The starting design is an 87-residue helical minibinder against the ribonuclease VapC from Hyphomicrobiales. All structures and binding outcomes here are computed predictions, not measurements.

Target sequence: MFLDASVLIAVLAGEPEALAVKSAMLQTMTLSTSQVAIFETSCRLAKLRGLSVADAHREVIDFLQILGVAELAIDAEVGAVAHACAARYHHLTGHPARLNMGDCFAYAAARTSGLKLAYKGNDFVHTDIDGARFGPEAGPVRS

Starting binder: NPNLTPAERLSVDLAYFRMVFALITGEGAQSKDQSPRARKARRLRFEIKDLILQFVRLHRKGDPADYAEMERLAAEIFALIAEYAAL

Computed backbone of the complex, before any changes:
């Protein structure tokens, strides 16, 4: 399972979905994330909790280390798939998915590794990704 | 289990400590409670997580010379978990 920043934030900030995400993580043998997801999580956690980015980053790394979450490299293959993802789903295309840069890299890392993308909310419901979705149901538009 | 080797027992402890660390992570993050009980809970969560991190770092190193220290850390972690559960 590849962990998007949205599920990492849900756990670390104690959001309502935290227990469901933790349960899924503890039941999964192969957990992964990437430096883009770590960066987004660190910056958002810093804002939410009034921490420095360095302190927030330390908390993210410690959590990932304890849970045995592997870091997937952002290589040329991941980059190529992220560009293909952006060409279809980026908010510049007018597509309902409205993915940002971080979403495109999360999509690419999950796709190239063959792992399910764990995410919260509506970020990927309009895409073709094999996902584990947490939180409220998506809106009326289907992917 | 008295039939486990030291290494096997420490690996069982590791699995339990990972679960505890995950369960207490983010607990009370949204709370505004400043009672003595809530402050103690926050201190215990911090201490438990810090000691679990030390235990995991030694376990990852995998040096049998550290087993006595790891057993001492495990005993301290269990005592803090029991104190936290009693709140």
């Amino acid at each position: 399972m590849f962990l998007d920043a949205s599920v990492l934030i849900a756990v670390l900030a104690g959001e309502p979905e935290a227990l469901a995400v933790k349960s899924a993580m503890l039941q999964t043998m192969t957990l992964s994330t990437s430096q883009v997801a770590i960066f987004e999580t660190s910056c958002r956690l810093a804002k939410l909790r009034g921490l420095s980015v360095a302190d927030a980053h330390r908390e993210v790394i410690d959590f990932l280390q304890i849970l045995g979450v592997a870091e997937l490299a952002i290589d040329a293959e991941v980059g190529a798939v992220a560009h293909a993802c952006a060409a279809r789903y980026h908010h510049l295309t007018g597509h309902p998915a409205r993915l940002n840069m971080g979403d495109c890299f999360a999509y690419a890392a999950a796709r190239t590794s063959g792992l399910k993308l764990a995410y919260k909310g509506n970020d990927f419901v309009h895409t073709d990704i094999d996902g584990a979705r947490f939180g409220p149901e998506a809106g009326p538009v289907r992917s | 289990n008295p039939n486990l080797t030291p290494a096997e027992r420490l690996s069982v402890d590791l699995a339990y400590f990972r679960m505890v660390f995950a369960l207490i992570t983010g607990e009370g993050a949204q709370s505004k409670d400043q009672s003595p009980r809530a402050r103690k809970a926050r201190r215990l969560r911090f201490e438990i997580k810090d000691l679990i991190l030390q235990f995991v770092r030694l376990h990852r190193k995998g040096d049998p010379a550290d087993y006595a220290e790891m057993e001492r850390l495990a005993a301290e972690i269990f005592a803090l978990i029991a104190e936290y559960a009693a709140l």

The binder's first helix sets Arg18, Phe21 and Ala22 against a hydrophobic patch formed by target Leu26, Phe63, Ile66 and Leu67. The following loop reaches target Lys22 and Ala13, while the second helix lies along target Asp62, Gln65 and Ile66. Each design is made from, and compared with, the best so far, called the reference.

Is the G26S design going to bind the target worse? Yes, it is predicted to be far worse. Binder Gly26 sits in the loop, grazing target Val11, Leu12 and Gly14, and with serine no reliable placement emerges. The loop may need glycine's small size or backbone freedom.

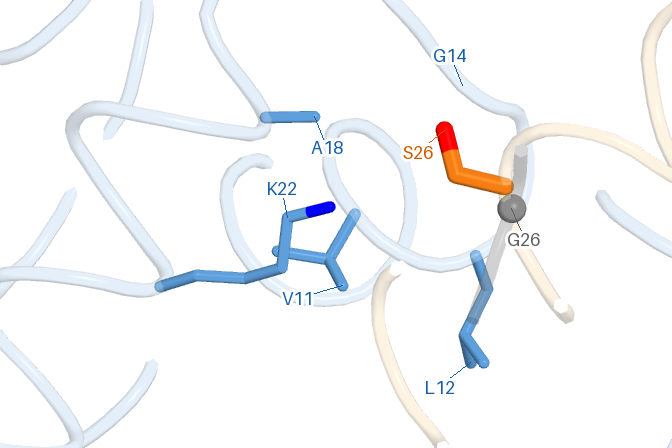
G26S near target Val11, Leu12 and Gly14, with the old side chain gray, the new one orange and target residues blue. Only one of the repeated predictions is pictured each time, with dashes for its possible hydrogen bonds; only those that persist from model to model count as bonds in the text.

Is Q30F an improvement or a regression? A large predicted improvement, and it becomes the reference. Loop residue Gln30 hydrogen-bonds to the backbone of target Ala13, whereas phenylalanine rests against that residue. Binder Arg18 and Phe21 gain contact with target Leu67, and binder Thr25 with target Val11. Better nonpolar packing may outweigh the losses, which include binder Arg57's salt bridge to target Asp62.

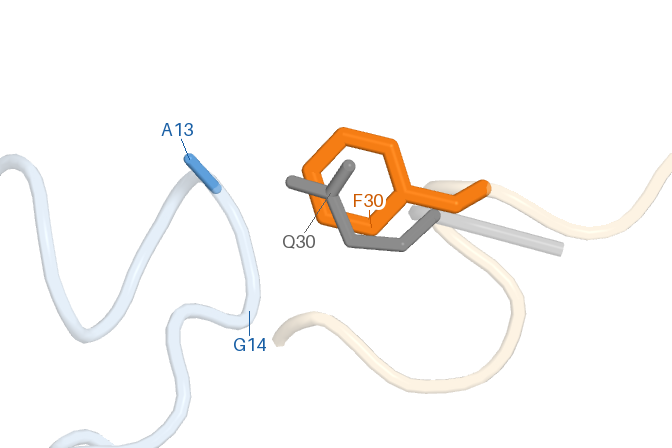
Q30F beside target Ala13 and Gly14.

Does T25S leave binding better or worse? Far worse, by prediction. In the binder's loop, Thr25 touches target Val11, Leu12 and Phe63 and hydrogen-bonds through its backbone to target Lys22. Serine lacks its methyl group, and the binder finds no dependable position, suggesting that this reference relies on that bit of packing.

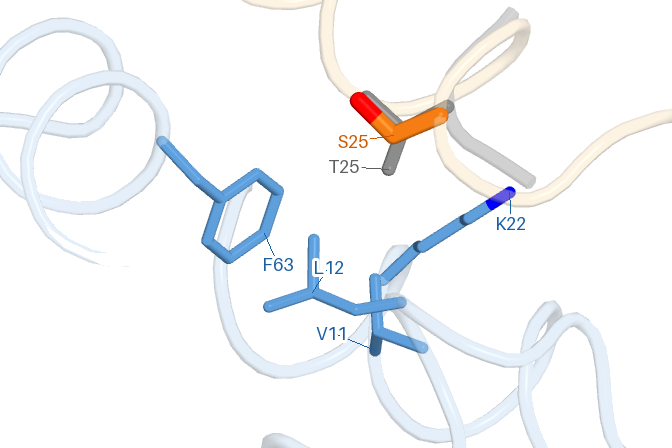
T25S among target Val11, Leu12, Lys22 and Phe63.

What is L23Q likely to do to binding? It is predicted to diminish it greatly. Leu23, in the binder's first helix, makes a backbone hydrogen bond to target Lys22. With glutamine the binder sits differently and this position has no lasting contact. Since glutamine offers the same backbone, the contacts do not explain the shift.

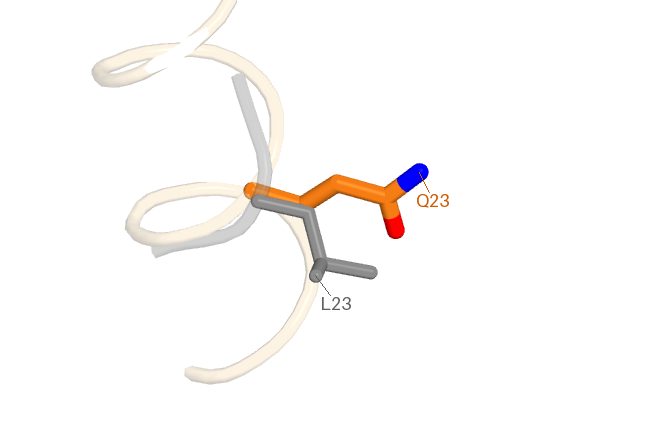
L23Q, with no target residue near enough to draw.

Does binding rise after F21I? No, predicted binding falls sharply. The ring of binder Phe21 spans target Phe63, Ile66 and Leu67, while isoleucine reaches only Ile66 in an altered pose. The smaller, branched side chain probably cannot cover the patch.

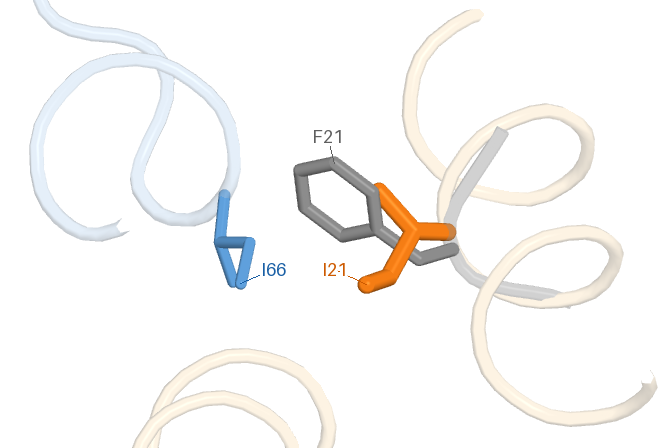
F21I beside target Ile66.

Is R18M going to make binding worse? Yes, far worse in the model. Binder Arg18 hydrogen-bonds to the backbone of target Ile66 and leans on target Leu67. Methionine's side chain cannot donate that bond, which may be one reason this design has no convincing docked position.

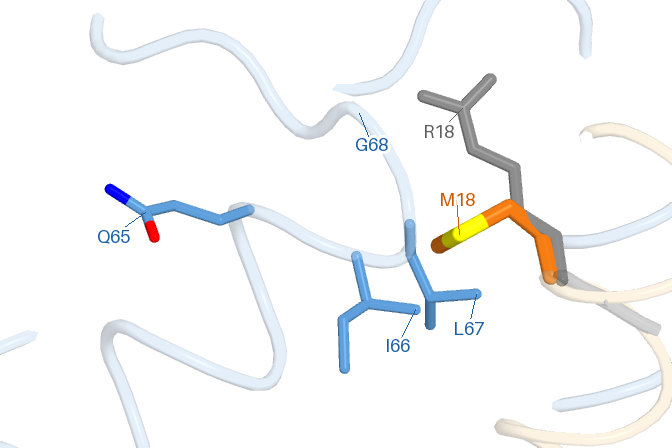
R18M near target Gln65, Ile66, Leu67 and Gly68.

Is V56W an improvement or a regression over the reference? A predicted regression. Val56, on the binder's second helix, rests on target Ile66, and tryptophan adds target Gln65. However, binder Phe21, Thr25 and Lys49 lose their packing against target Leu67, Val11 and Asp62, respectively. The bulky ring may nudge the rest of the interface out of place.

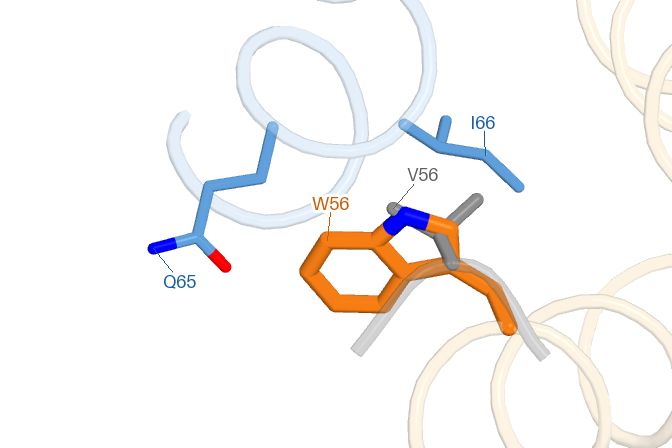
V56W beside target Gln65 and Ile66.

Does I52M leave binding better or worse? Better, by prediction, and the edit is carried forward. Both side chains meet target Ile66 from the second helix, and the backbone of binder Ala29 gains a hydrogen bond to target Arg49. Flexible, unbranched methionine may fit the same surface more comfortably.

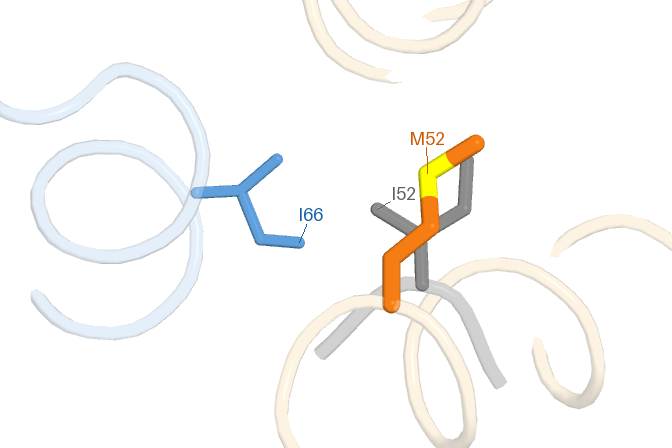
I52M against target Ile66.

What is A22L/R45Y/R57K likely to do to binding? It is predicted to enhance it, and all three edits join the reference. Binder Ala22 packs against target Leu26 alone, whereas leucine also reaches target Lys22, Met25, Phe63 and Leu67, keeping the backbone bond to Lys22. On the second helix, binder Tyr45 makes a new hydrogen bond to target Glu59. Binder Lys57 gives up both arginine's bond to target Gln65 and its closeness to the like-charged target Arg58.

Elsewhere, binder Phe30 leaves target Ala13 and Leu48 and meets Glu59, which also forms a salt bridge with binder Lys49. Fuller hydrophobic packing and better charge matching are both plausible causes, but no edit can be credited alone.

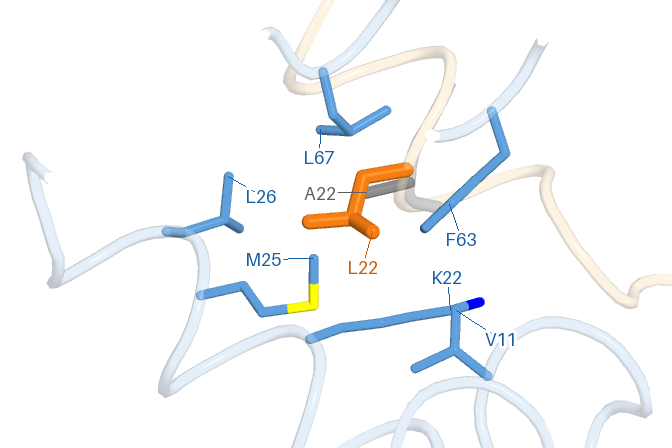
A22L among target Lys22, Met25, Leu26, Phe63 and Leu67.

Does binding rise after F30Y? No, predicted binding stays about flat, so the reference keeps Phe30. Tyrosine preserves the loop's packing against target Arg49, Leu51 and Glu59 and adds a hydrogen bond to Glu59. That bond may only repay the cost of taking its partners out of water.

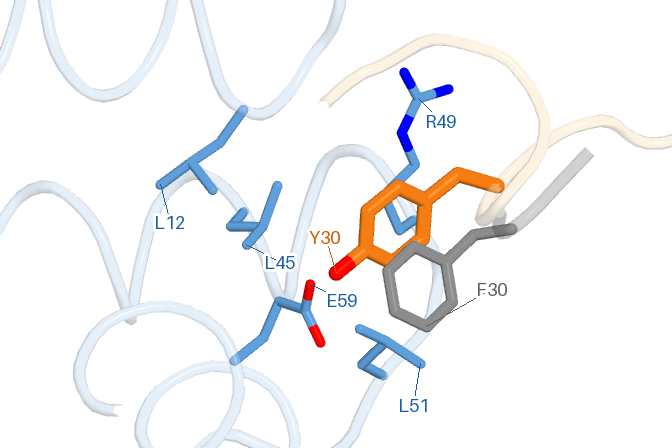
F30Y near target Arg49, Leu51 and Glu59.

Is the F30E design going to bind worse? No, it is expected to bind about equally, and the reference stands. Glutamate gives up the ring's contacts and only brushes target Ala13, Gly14 and Glu15, while binder Tyr45 and Lys49 lose their links to target Glu59. The contacts do not explain why this costs so little.

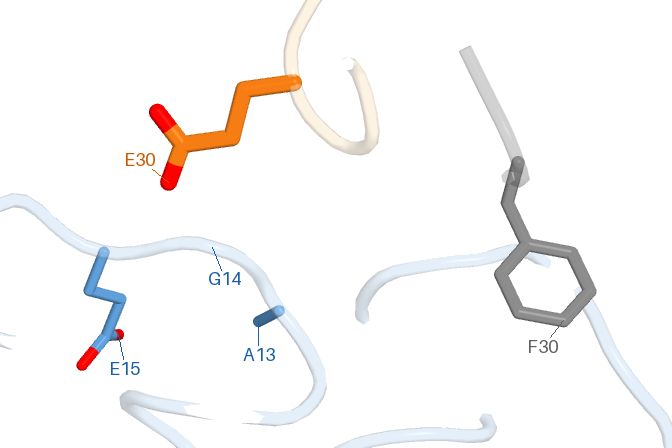
F30E near target Ala13, Gly14 and Glu15.

Is T25S/K57R/A75G an improvement or a regression? Neither, as it is predicted to perform on par, and it is not kept. Binder Ser25 retains target Lys22 and Phe63 but loses Val11 and Leu12. Binder Arg57 again bonds to target Gln65 near target Arg58, and position 75, on the third helix, stays off the interface. The T25S edit that was so costly earlier is tolerated here, perhaps because the interface now has more support elsewhere, though the accompanying edits may contribute.

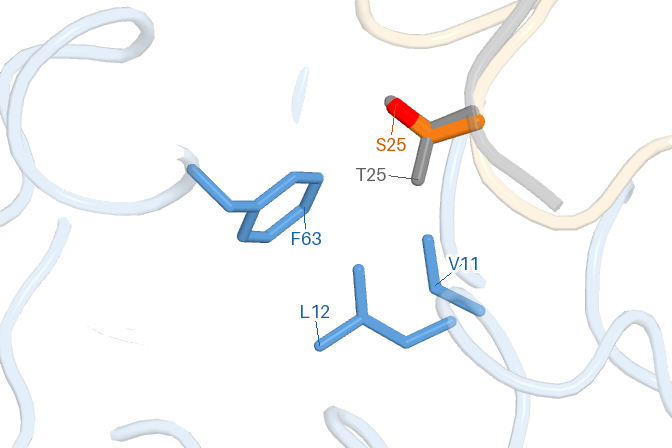
T25S beside target Val11, Leu12 and Phe63.

Does R18I/M19F/F30N leave binding better or worse? Neither, since modelled binding looks about equal, and the reference is unchanged. Binder Ile18 loses arginine's hydrogen bond and only skims target Ile66 and Leu67. Binder Phe19 touches target Leu26 as methionine does, and binder Asn30 trades ring packing for a bond to the backbone of target Ala13. New contacts, including a bond from binder Arg60 to the backbone of target Gln65, may offset the losses.

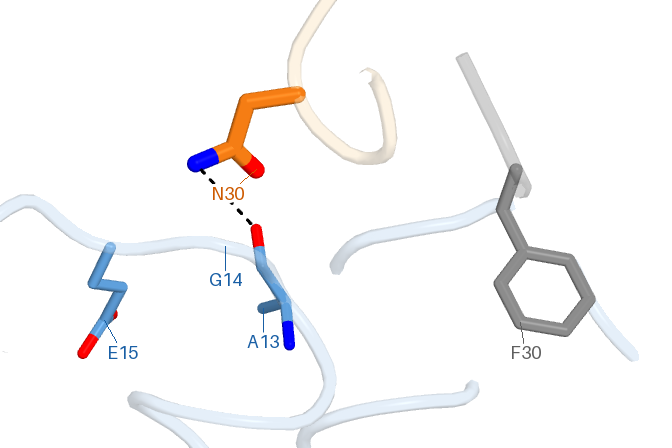
F30N near target Ala13, Gly14 and Glu15.

What is R18F likely to do to binding? It is expected to diminish it. The ring lies against target Ile66 and Leu67 but cannot make arginine's hydrogen bond. Binder Arg60 gains its bond to target Gln65, while binder Thr25 loses target Val11 and binder Tyr45 loses target Glu59. Because isoleucine is tolerated here alongside other edits, the ring's bulk may matter as well as the missing bond.

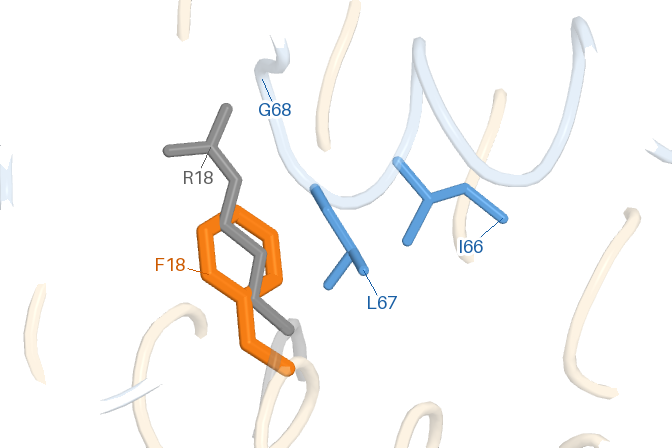
R18F beside target Ile66, Leu67 and Gly68.

Does binding rise after L23Q/K61R/A85D? No, computed binding stays roughly level, and the edits are dropped. This time binder Gln23 keeps the backbone bond to target Lys22, while binder positions 61 and 85 make no lasting contact before or after. Binder Phe30 gains target Leu12 and Leu45 as some other contacts slip, including that of binder Phe21 with target Leu67. Leucine at binder position 23 therefore seems dispensable in this setting.

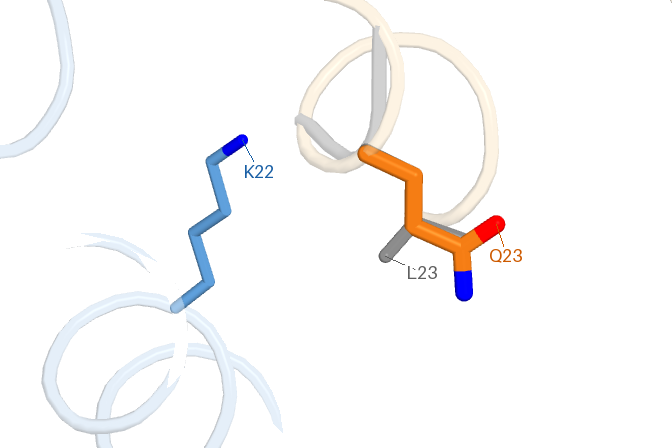
L23Q beside target Lys22.

Is the L22Y design going to bind the target worse? Yes, it is predicted to be worse. Tyrosine keeps leucine's contacts with target Lys22, Met25, Leu26 and Leu67 but misses Phe63. Its binder neighbors Met19, Phe21 and Leu23 lose target Leu26, Leu67 and Lys22, respectively. The longer, polar-tipped ring probably keeps the first helix from seating as well.

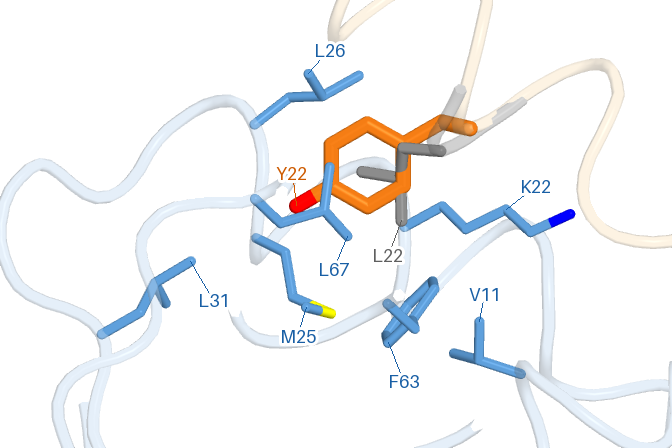
L22Y among target Lys22, Met25, Leu26, Phe63 and Leu67.

The best design overall carries A22L/Q30F/R45Y/I52M/R57K. It is predicted to bind far better than the start, and its interface is modelled with confidence.

Final binder: NPNLTPAERLSVDLAYFRMVFLLITGEGAFSKDQSPRARKARRLYFEIKDLMLQFVKLHRKGDPADYAEMERLAAEIFALIAEYAAL

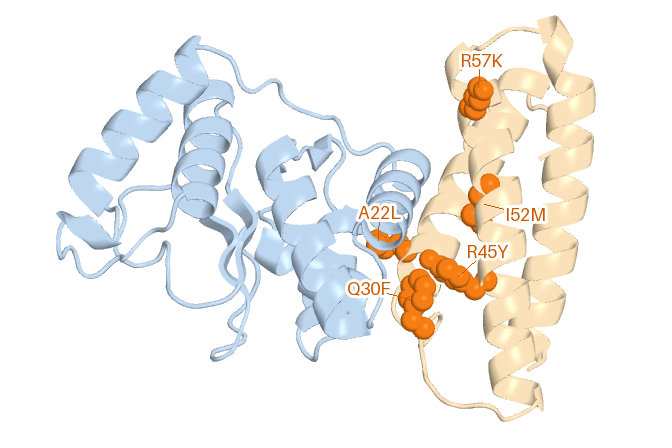
The final complex, with the target pale blue, the binder pale orange and side chains that differ from the start as orange spheres.

What does this target want from a binder? The predictions favor close-fitting nonpolar cover for target Leu26, Phe63, Ile66 and Leu67. On the binder, that means an aromatic Phe21 and an aliphatic Leu22, flanked by Met19, with Met52, Leu53 and a small Val56 gathered around target Ile66. At the rim, they favor binder Arg18 bonding to the target backbone, and binder backbone groups meeting target Lys22. Binder Tyr45 and the positive Lys49 complement the acidic stretch at target Glu59 and Asp62, although the Glu59 links can be lost at little predicted cost.

In the binder's loop, the predictions favor Gly26, with Thr25 the safer choice beside it. Phe30 helps the starting design greatly, though that position later accepts polar residues. The edits to avoid are serine at binder position 26, isoleucine at 21, methionine at 18, and the bulky rings of R18F, L22Y and V56W. T25S and L23Q call for caution, since they are tolerated only in the later interface and in the company of other edits.